# Redesigning a nanobody against a fibronectin type III domain protein

The target was a fibronectin type III domain-containing protein from Flavobacteriaceae.

Target sequence: MRKLFYFMLVGLMLNCSSSNDDDNNSDNNTPIDEETCQTPQALSASVSSNLVTISWYDGNGSDLFNIEYGPLGFTLGNGTTINSSETYKDLIGLPSETTYDFYVRANCGGTETSEWAGPHSFVTD

Starting nanobody, numbered sequentially: QVQLVETGGGLVQPGGSLRLSCTASGFTFSANFMTWYRQAPGKQRELVAVIGPNSDFINYTDSVRGRFTISRDNTKNMVYLQMNSLKPEDTAVYYCNVNNRKSWGQGTQVTVSS

A model of the two together, with the target as the first chain:
Amino acid sequence: MRKLFYFMLVGLMLNCSSSNDDDNNSDNNTPIDEETCQTPQALSASVSSNLVTISWYDGNGSDLFNIEYGPLGFTLGNGTTINSSETYKDLIGLPSETTYDFYVRANCGGTETSEWAGPHSFVTD
Amino acid sequence: QVQLVETGGGLVQPGGSLRLSCTASGFTFSANFMTWYRQAPGKQRELVAVIGPNSDFINYTDSVRGRFTISRDNTKNMVYLQMNSLKPEDTAVYYCNVNNRKSWGQGTQVTVSS
């Protein structure tokens, strides 16, 4: 049974627990009720020397993301805020050998934003 | 500026295979998720596959899972789509893209027909 009223479908079948198939539906597709502002997915970090690149997947095609990061376990709202126009951001100058968390959300136009994704942890070199 | 050039399409019989290639420039390729989309006549463009920056995240729409394989080469700024067991329903113009960005290439036509 498919719950068309609240089924969640991304154009990408991450964690697909519903049986869909396509042509059939995706969608024909996806984005109907799920054209709401989707939360970023697949948060990751790449650490090399003094450079940390955090990245995420965005199903919305957004041009603006809000990022908040801080020491491991910080409370969202109390960290360092920064923005990106890409689905990644380079963080430079963080203290070495320190564990951080980051959160990210998409901005989907006007005042509409997604929920925050995160935390995702990384350790600086 | 972002440039995306798709190649490798063609006419193939059902059950056949094709390998699509995409050359990308104008952005930091190795930091971005890359995707393949397709658009069949009269339909909206739909996501086919996605691959993360380090190939550590890969997913497919259900209709191609098990038949198509996305891969990438960050040293050449290229992304690929190996398409096996092709069906007439796979007929479409195929596009690569960077994380749903609005810049698109011309695409490459895949036609699966006897």
């Amino acid at each position: 049974m498919r719950k068309l009223f609240y089924f969640m479908l991304v154009g990408l079948m991450l964690n697909c627990s519903s049986s869909n198939d396509d042509d059939n539906n995706s969608d024909n597709n996806t984005p109907i009720d799920e054209e709401t502002c989707q939360t970023p997915q697949a948060l990751s970090a790449s650490v090399s020397s003094n450079l940390v690149t955090i990245s995420w997947y965005d199903g919305n095609g957004s041009d603006l993301f809000n990022i908040e990061y801080g020491p491991l376990g910080f409370t969202l709202g109390n960290g360092t805020t920064i923005n990106s126009s890409e689905t990644y951001k380079d963080l430079i100058g963080l203290p070495s050998e320190t564990t951080y968390d980051f959160y990210v959300r998409a901005n989907c136009g006007g005042t509409e934003t997604s929920e925050w994704a995160g935390p995702h942890s990384f350790v600086t070199d | 500026q972002v440039q995306l050039v798709e190649t490798g399409g063609g006419l193939v019989q059902p059950g056949g295979s094709l390998r699509l290639s995409c050359t990308a420039s104008g952005f930091t390729f190795s930091a971005n998720f890359m995707t393949w989309y397709r658009q069949a006549p009269g339909k909206q463009r739909e996501l086919v596959a996605v691959i993360g920056p380090n190939s550590d995240f890969i997913n497919y729409t259900d209709s191609v899972r098990g038949r198509f394989t996305i891969s990438r080469d960050n040293t050449k700024n290229m992304v690929y789509l190996q398409m096996n067991s092709l069906k007439p329903e796979d007929t479409a113009v195929y596009y690569c893209n960077v994380n749903n960005r609005k810049s698109w290439g011309q695409g490459t036509q895949v036609t699966v027909s006897s």

All structures and binding effects here were computed, and none has been tested by experiment.

## F57Y and N100G

Predicted binding deteriorated after F57Y and N100G. In the starting binder, F57 in CDR2 rested against target A42, and N100 in CDR3 grazed target G61. The mutant gained a hydroxyl at one site and lost a side chain at the other. It could not be placed reliably on the target, so its contacts offered no explanation.

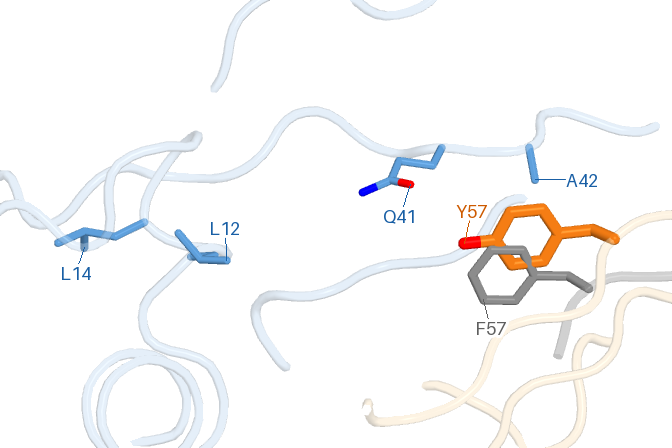
F57Y near target L12, L14, Q41 and A42, with the old side chain gray, the new one orange and target residues blue. In every panel, a dashed line is a polar contact in that particular model; the text goes by what most predictions agree on, which may be fewer bonds.

## P53N and R101Q

With P53N and R101Q introduced, the modeled affinity fell sharply. Binder P53 had only brushed target S55, and R101 had no regular partner, yet the mutant found no convincing binding position. Proline restricts the backbone, so losing it may have loosened CDR2, though the lost charge at 101 could also have mattered.

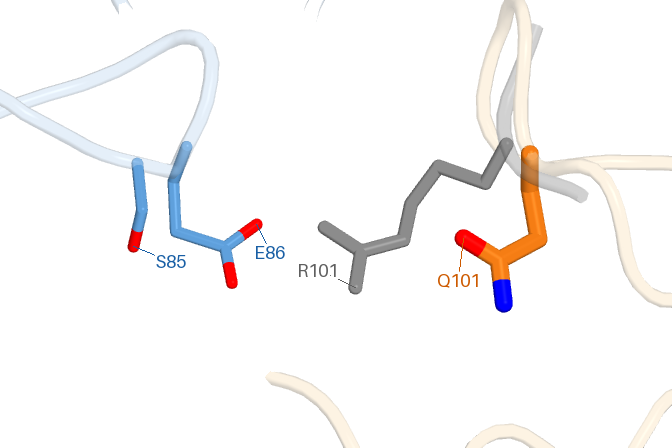
R101Q overlaid on the earlier complex, near target S85 and E86.

## V50I, F57L and N100Y

Carrying V50I, F57L and N100Y, the binder was predicted to bind far worse than the incumbent, still the starting design. Binder V50 had leaned on target Y57, binder F57 on target A42, and N100 lightly on target G61. No dependable complex emerged. Extra bulk at 50 or 100, or the missing ring at 57, could have spoiled the fit.

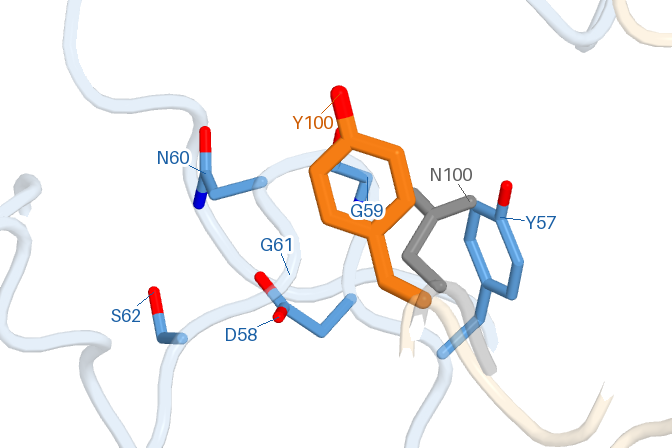
N100Y overlaid on the earlier complex, beside target Y57 through S62.

## F57I and R101Y

Computed binding deteriorated greatly after F57I and R101Y. A branched side chain replaced the flat ring against target A42, while CDR3 traded a positive charge for a ring. The mutant's placement was uncertain, and the two effects could not be separated.

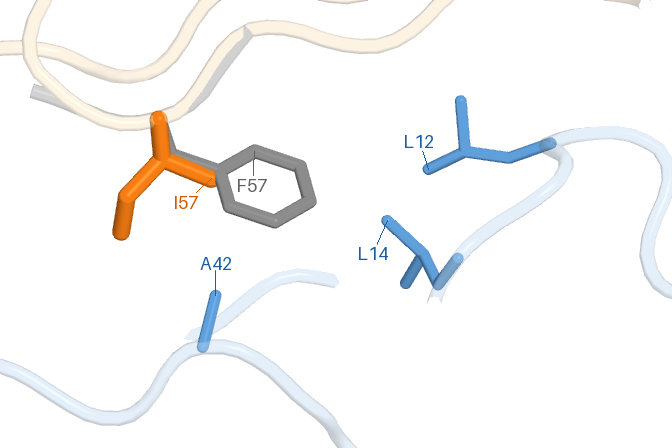
F57I superimposed on the earlier complex, with target L12, L14 and A42.

## P53A and F57P

With P53A and F57P introduced, the expected affinity fell steeply. The pair removed a proline beside target S55 and put another where the binder's ring had met target A42. Relocating that backbone constraint may have reshaped CDR2, but there was no trustworthy complex to confirm it.

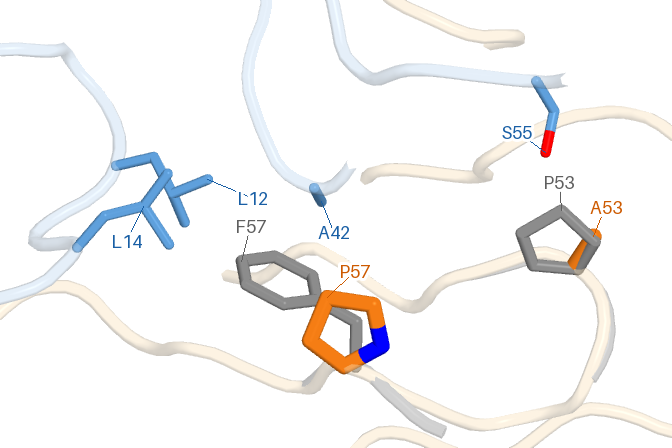
F57P and P53A overlaid on the earlier complex, near target A42 and S55.

## V50L and N99L

Carrying V50L and N99L, the binder was severely impaired in predicted binding. N99 in CDR3 had nestled against target D58 and T87 and hydrogen-bonded to the D58 backbone, a bond that leucine's side chain cannot make. The replacement at 50 also changed the shape presented to target Y57. Either could explain why the mutant had no clear binding position.

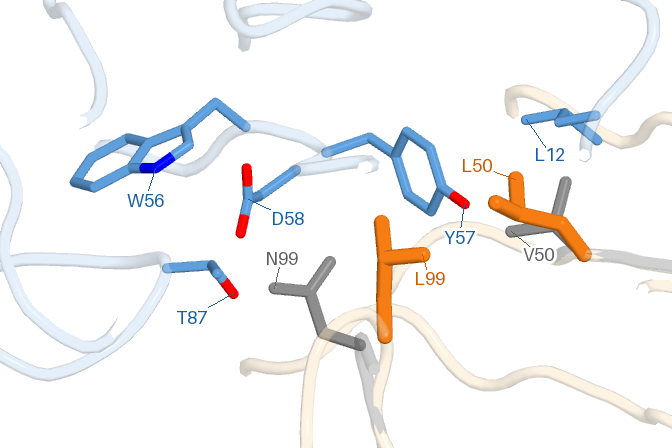
N99L and V50L superimposed on the earlier complex, with target Y57, D58 and T87.

## N100G

Modeled binding deteriorated after N100G alone. The binder shifted, and position 100 grazed target T87 instead of G61. Binder A31 gained contact with target T53 and a backbone hydrogen bond to S55, while the binder's N99 backbone bonded to target T87. However, T28 and A31 in CDR1 both let go of target Y88, which may have outweighed those gains.

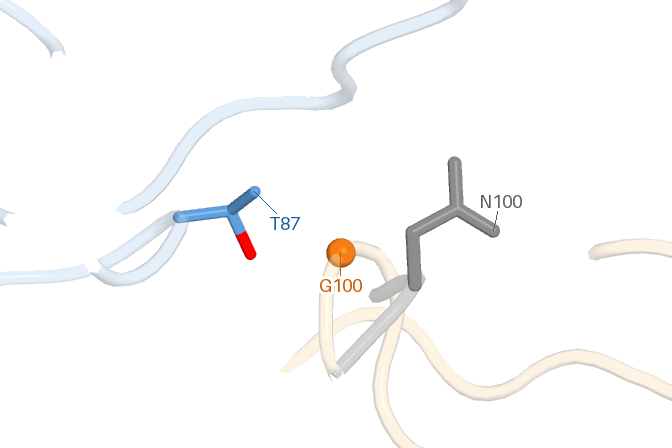
N100G near target T87, with the old binder overlaid on the new complex.

## F33Y

With F33Y introduced, the predicted affinity fell dramatically. F33 in CDR1 had fitted against target A42, W56 and Y57, a largely hydrophobic, aromatic patch. One added hydroxyl left the binder without a credible placement, suggesting that the patch had little room for a polar group at the ring's tip.

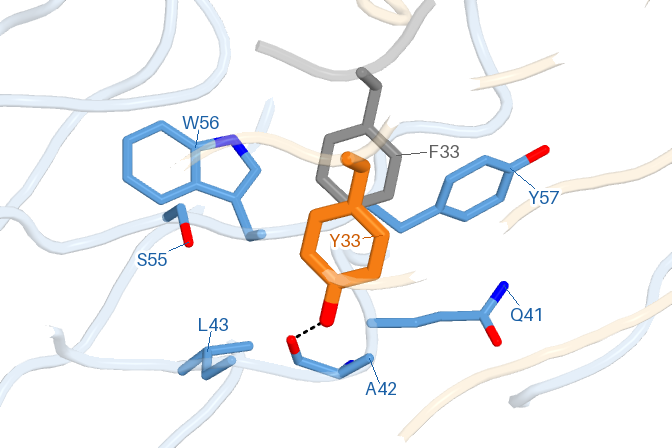
F33Y among target residues including A42, W56 and Y57.

## F33I

Carrying F33I, the binder was also expected to bind far worse than the incumbent, and its position became uncertain. Isoleucine kept the hydrophobic character but not the broad, flat face. The patch around target W56 apparently needed the right shape as well as a greasy partner.

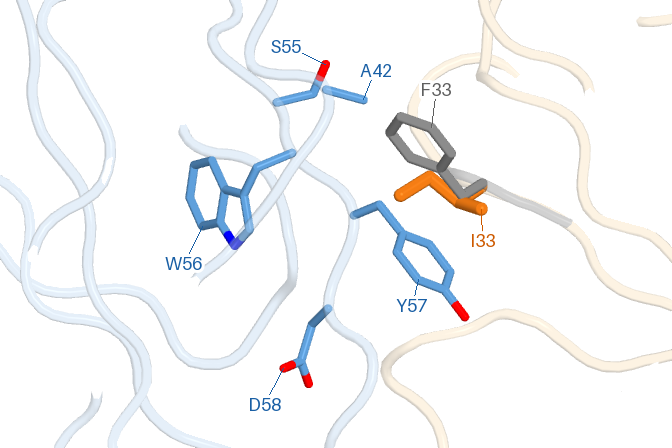
F33I overlaid on the earlier complex, facing target A42, W56 and Y57.

## A31K, N54L and F57Y

Predicted binding improved after A31K, N54L and F57Y, and this mutant became the incumbent. Where binder A31 had touched target Y88, K31 lay against both T53 and Y88 and formed a salt bridge with target D90. Lysine suits such a site because its hydrocarbon stem can rest on a ring while its charged tip reaches an acid. In CDR2, L54 brushed target S46 where N54 had lacked a partner, and binder Y57 kept the contact with target A42.

The binder also moved, losing T28's packing on target Y88, N99's bond to target D58 and K102's salt bridge to target D63. K31 was a plausible source of the net gain, but it was never tested alone.

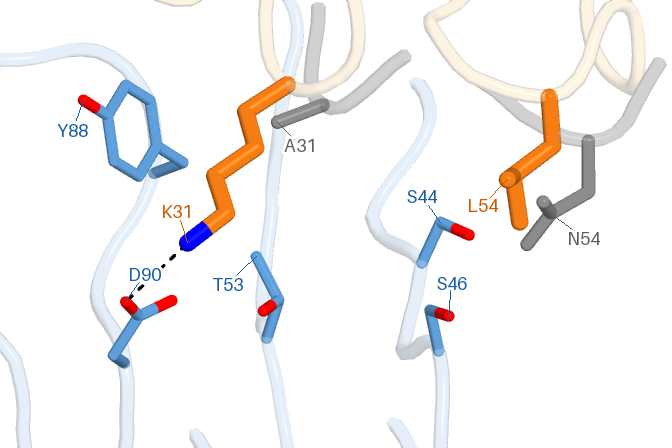
A31K and N54L with target S46, T53, Y88 and D90.

## I58T and N100G

With I58T and N100G introduced, the computed affinity rose, and both were kept. Binder position 58 in CDR2 had no lasting contact before or after. N100, by then hydrogen-bonded to the target G59 backbone, gave way to a glycine that skimmed target G61. As the binder resettled, F33 reached target S55, L54 settled onto target S46 and N99 recovered its bond to target D58, while R101 lost a recently gained bond to the target S85 backbone.

N100G had hurt the starting design, so either its effect depended on the surrounding sequence or I58T supplied the benefit.

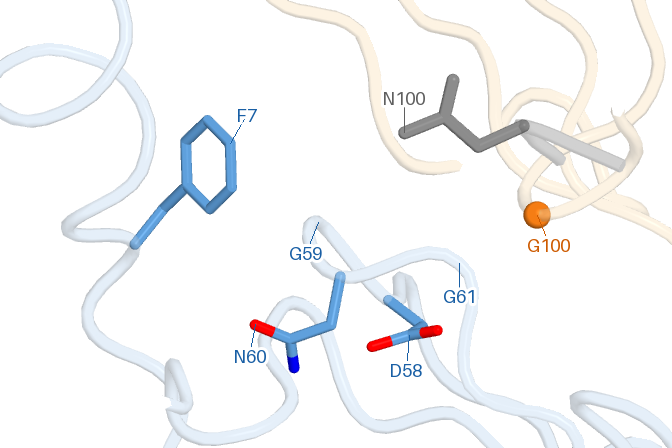
N100G beside target D58, G59, N60 and G61.

## R101K

Carrying R101K, the binder improved in modeled binding and became the new incumbent. Both arginine and lysine at this CDR3 position formed a salt bridge with target E86. Lysine's smaller charged group may have fitted better as the binder shifted, but the contacts did not explain the gain.

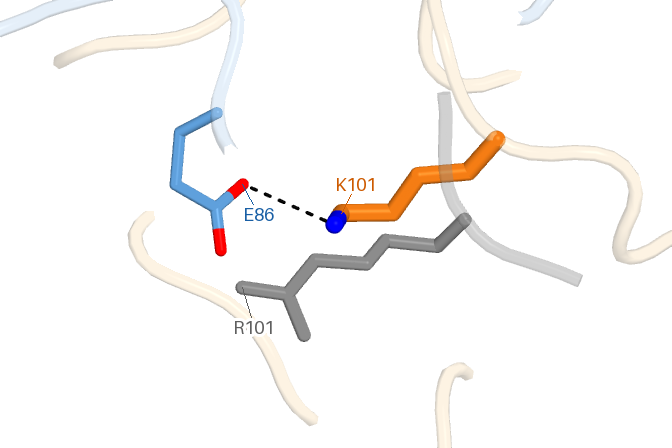
R101K next to target E86.

## F33V and Y57Q

Expected binding deteriorated drastically after F33V and Y57Q, with no well-defined complex. The binder lost two rings: F33 against target A42, S55, W56 and Y57, and its own Y57 against target A42. The earlier replacements at 33 made the small valine a likely culprit, though glutamine may have contributed.

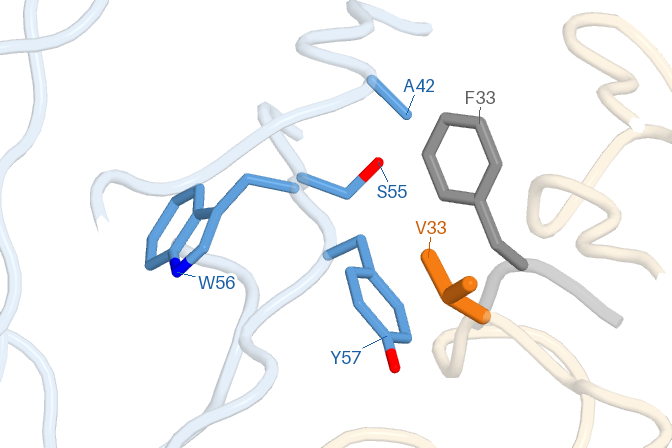
F33V facing target A42, S55, W56 and Y57.

## N59M

With N59M introduced, the predicted affinity held roughly steady, and the incumbent stayed. N59 in CDR2 had touched target L9, whereas methionine found no consistent partner in the shifted complex. That contact probably contributed little.

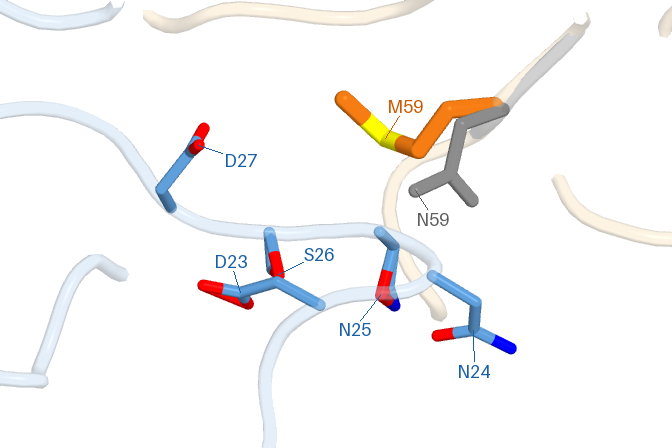
N59M with target D23 through D27, the old binder overlaid on the new complex.

## P53I, L54Y and Y57F

Carrying P53I, L54Y and Y57F, the binder was greatly impaired in computed binding. Yet in the shifted complex, I53 pressed against target S55, Y54 added a hydrogen bond to the contact with target S46, and F57 still met target A42. These contacts did not account for the loss. As in both earlier mutants lacking P53, a less constrained CDR2 was one possible cause.

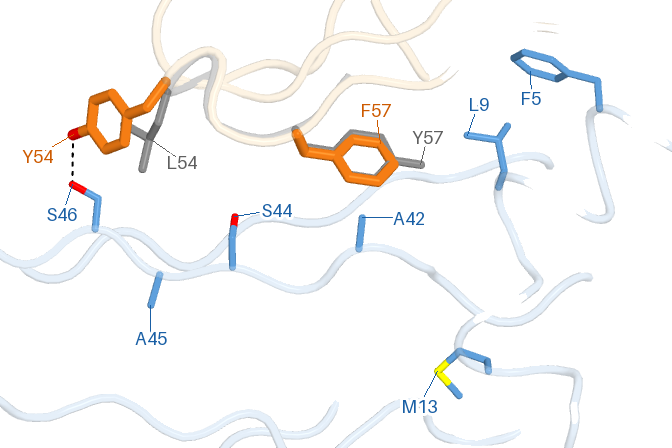
Y57F and L54Y with target residues including A42, S44 and S46.

## N32Y and G52N

Modeled binding improved after N32Y and G52N, and both were carried forward. In CDR1, Y32 kept N32's contact with target Y88 and added a hydrogen bond to target E86. Tyrosine offers a ring and a hydroxyl, a sensible match for an aromatic residue near an acid. In CDR2, N52 lightly touched target S44, where glycine had made no steady contact. The binder shifted, and its N99 backbone gained a bond to target T87. Neither replacement could be credited separately.

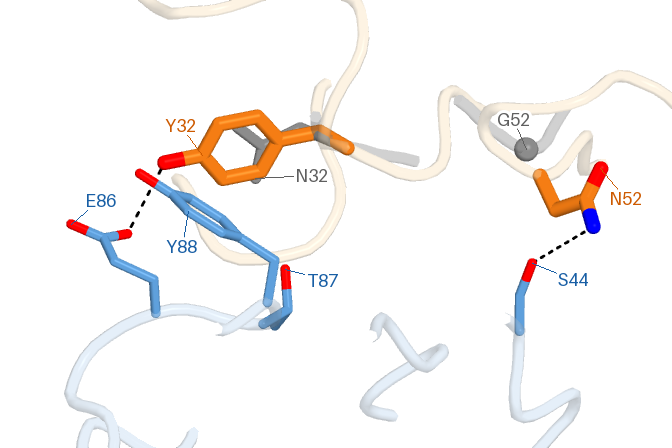
N32Y and G52N with target S44, E86, T87 and Y88.

## Y57R

With Y57R introduced into the binder, the expected affinity fell. Arginine still reached target A42, although the binder moved. Alanine's small nonpolar surface probably suited an aromatic ring better than a flexible, charged chain.

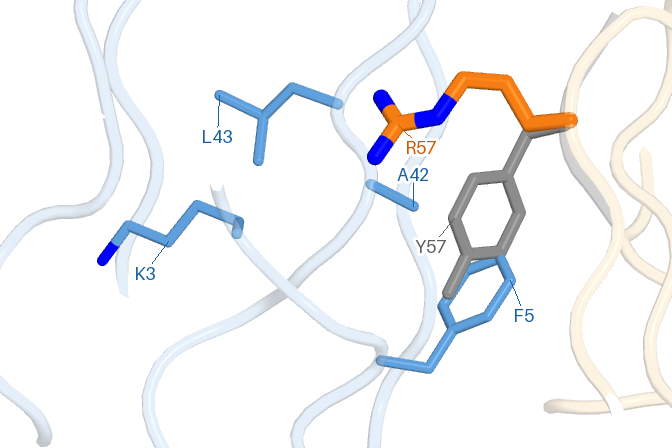
Y57R near target A42 and L43, with the old binder overlaid on the new complex.

## F33W and N52A

Carrying F33W and N52A, the binder was predicted to be far weaker than the incumbent, and no reliable arrangement emerged. Alanine replaced a residue that only grazed target S44, while tryptophan enlarged the ring facing target A42, S55, W56 and Y57. Crowding at 33 seemed the likelier cause, though the pair was not separated.

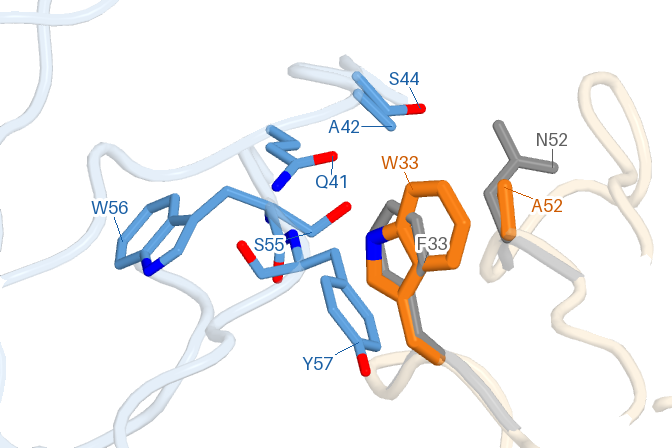
F33W and N52A overlaid on the earlier complex, near target A42, S44, W56 and Y57.

## The final design

The best design overall was the incumbent established by N32Y and G52N. It carried A31K, N32Y, G52N, N54L, F57Y, I58T, N100G and R101K. Its interface was modeled with confidence, and its predicted binding was far better than the starting nanobody's.

Final sequence: QVQLVETGGGLVQPGGSLRLSCTASGFTFSKYFMTWYRQAPGKQRELVAVINPLSDYTNYTDSVRGRFTISRDNTKNMVYLQMNSLKPEDTAVYYCNVNGKKSWGQGTQVTVSS

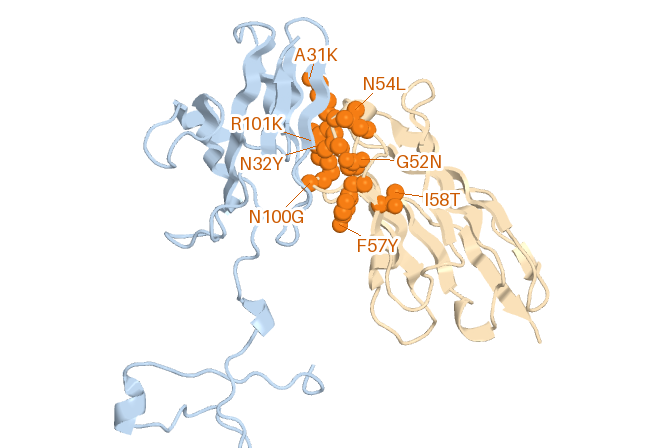
The final complex, with the target pale blue, the binder pale orange and side chains that differ from the start as orange spheres.

## What this target wants from a binder

The predictions favored an interface built around CDR1. Binder position 33 called for phenylalanine against target A42, S55, W56 and Y57. Beside it, the best design placed a long, positive side chain at 31 and a tyrosine at 32, both resting on target Y88 while reaching target D90 and E86, respectively.

In CDR2, the favored contacts were mostly nonpolar: valine at 50 against target Y57, leucine at 54 against target S46, and an aromatic ring at 57 against target A42. In CDR3 they were more polar, with asparagine at 99 bonding to target D58 and T87, and lysine preferred over arginine at 101, opposite target E86.

The predictions argued most strongly against replacing binder F33, even with close relatives. They also disfavored every mutant that lost the binder's V50, P53, N99 or ring at 57, although only the last was tested alone. Glycine at 100 was unfavorable by itself yet belonged to the best design, so it should be judged together with the sequence around it.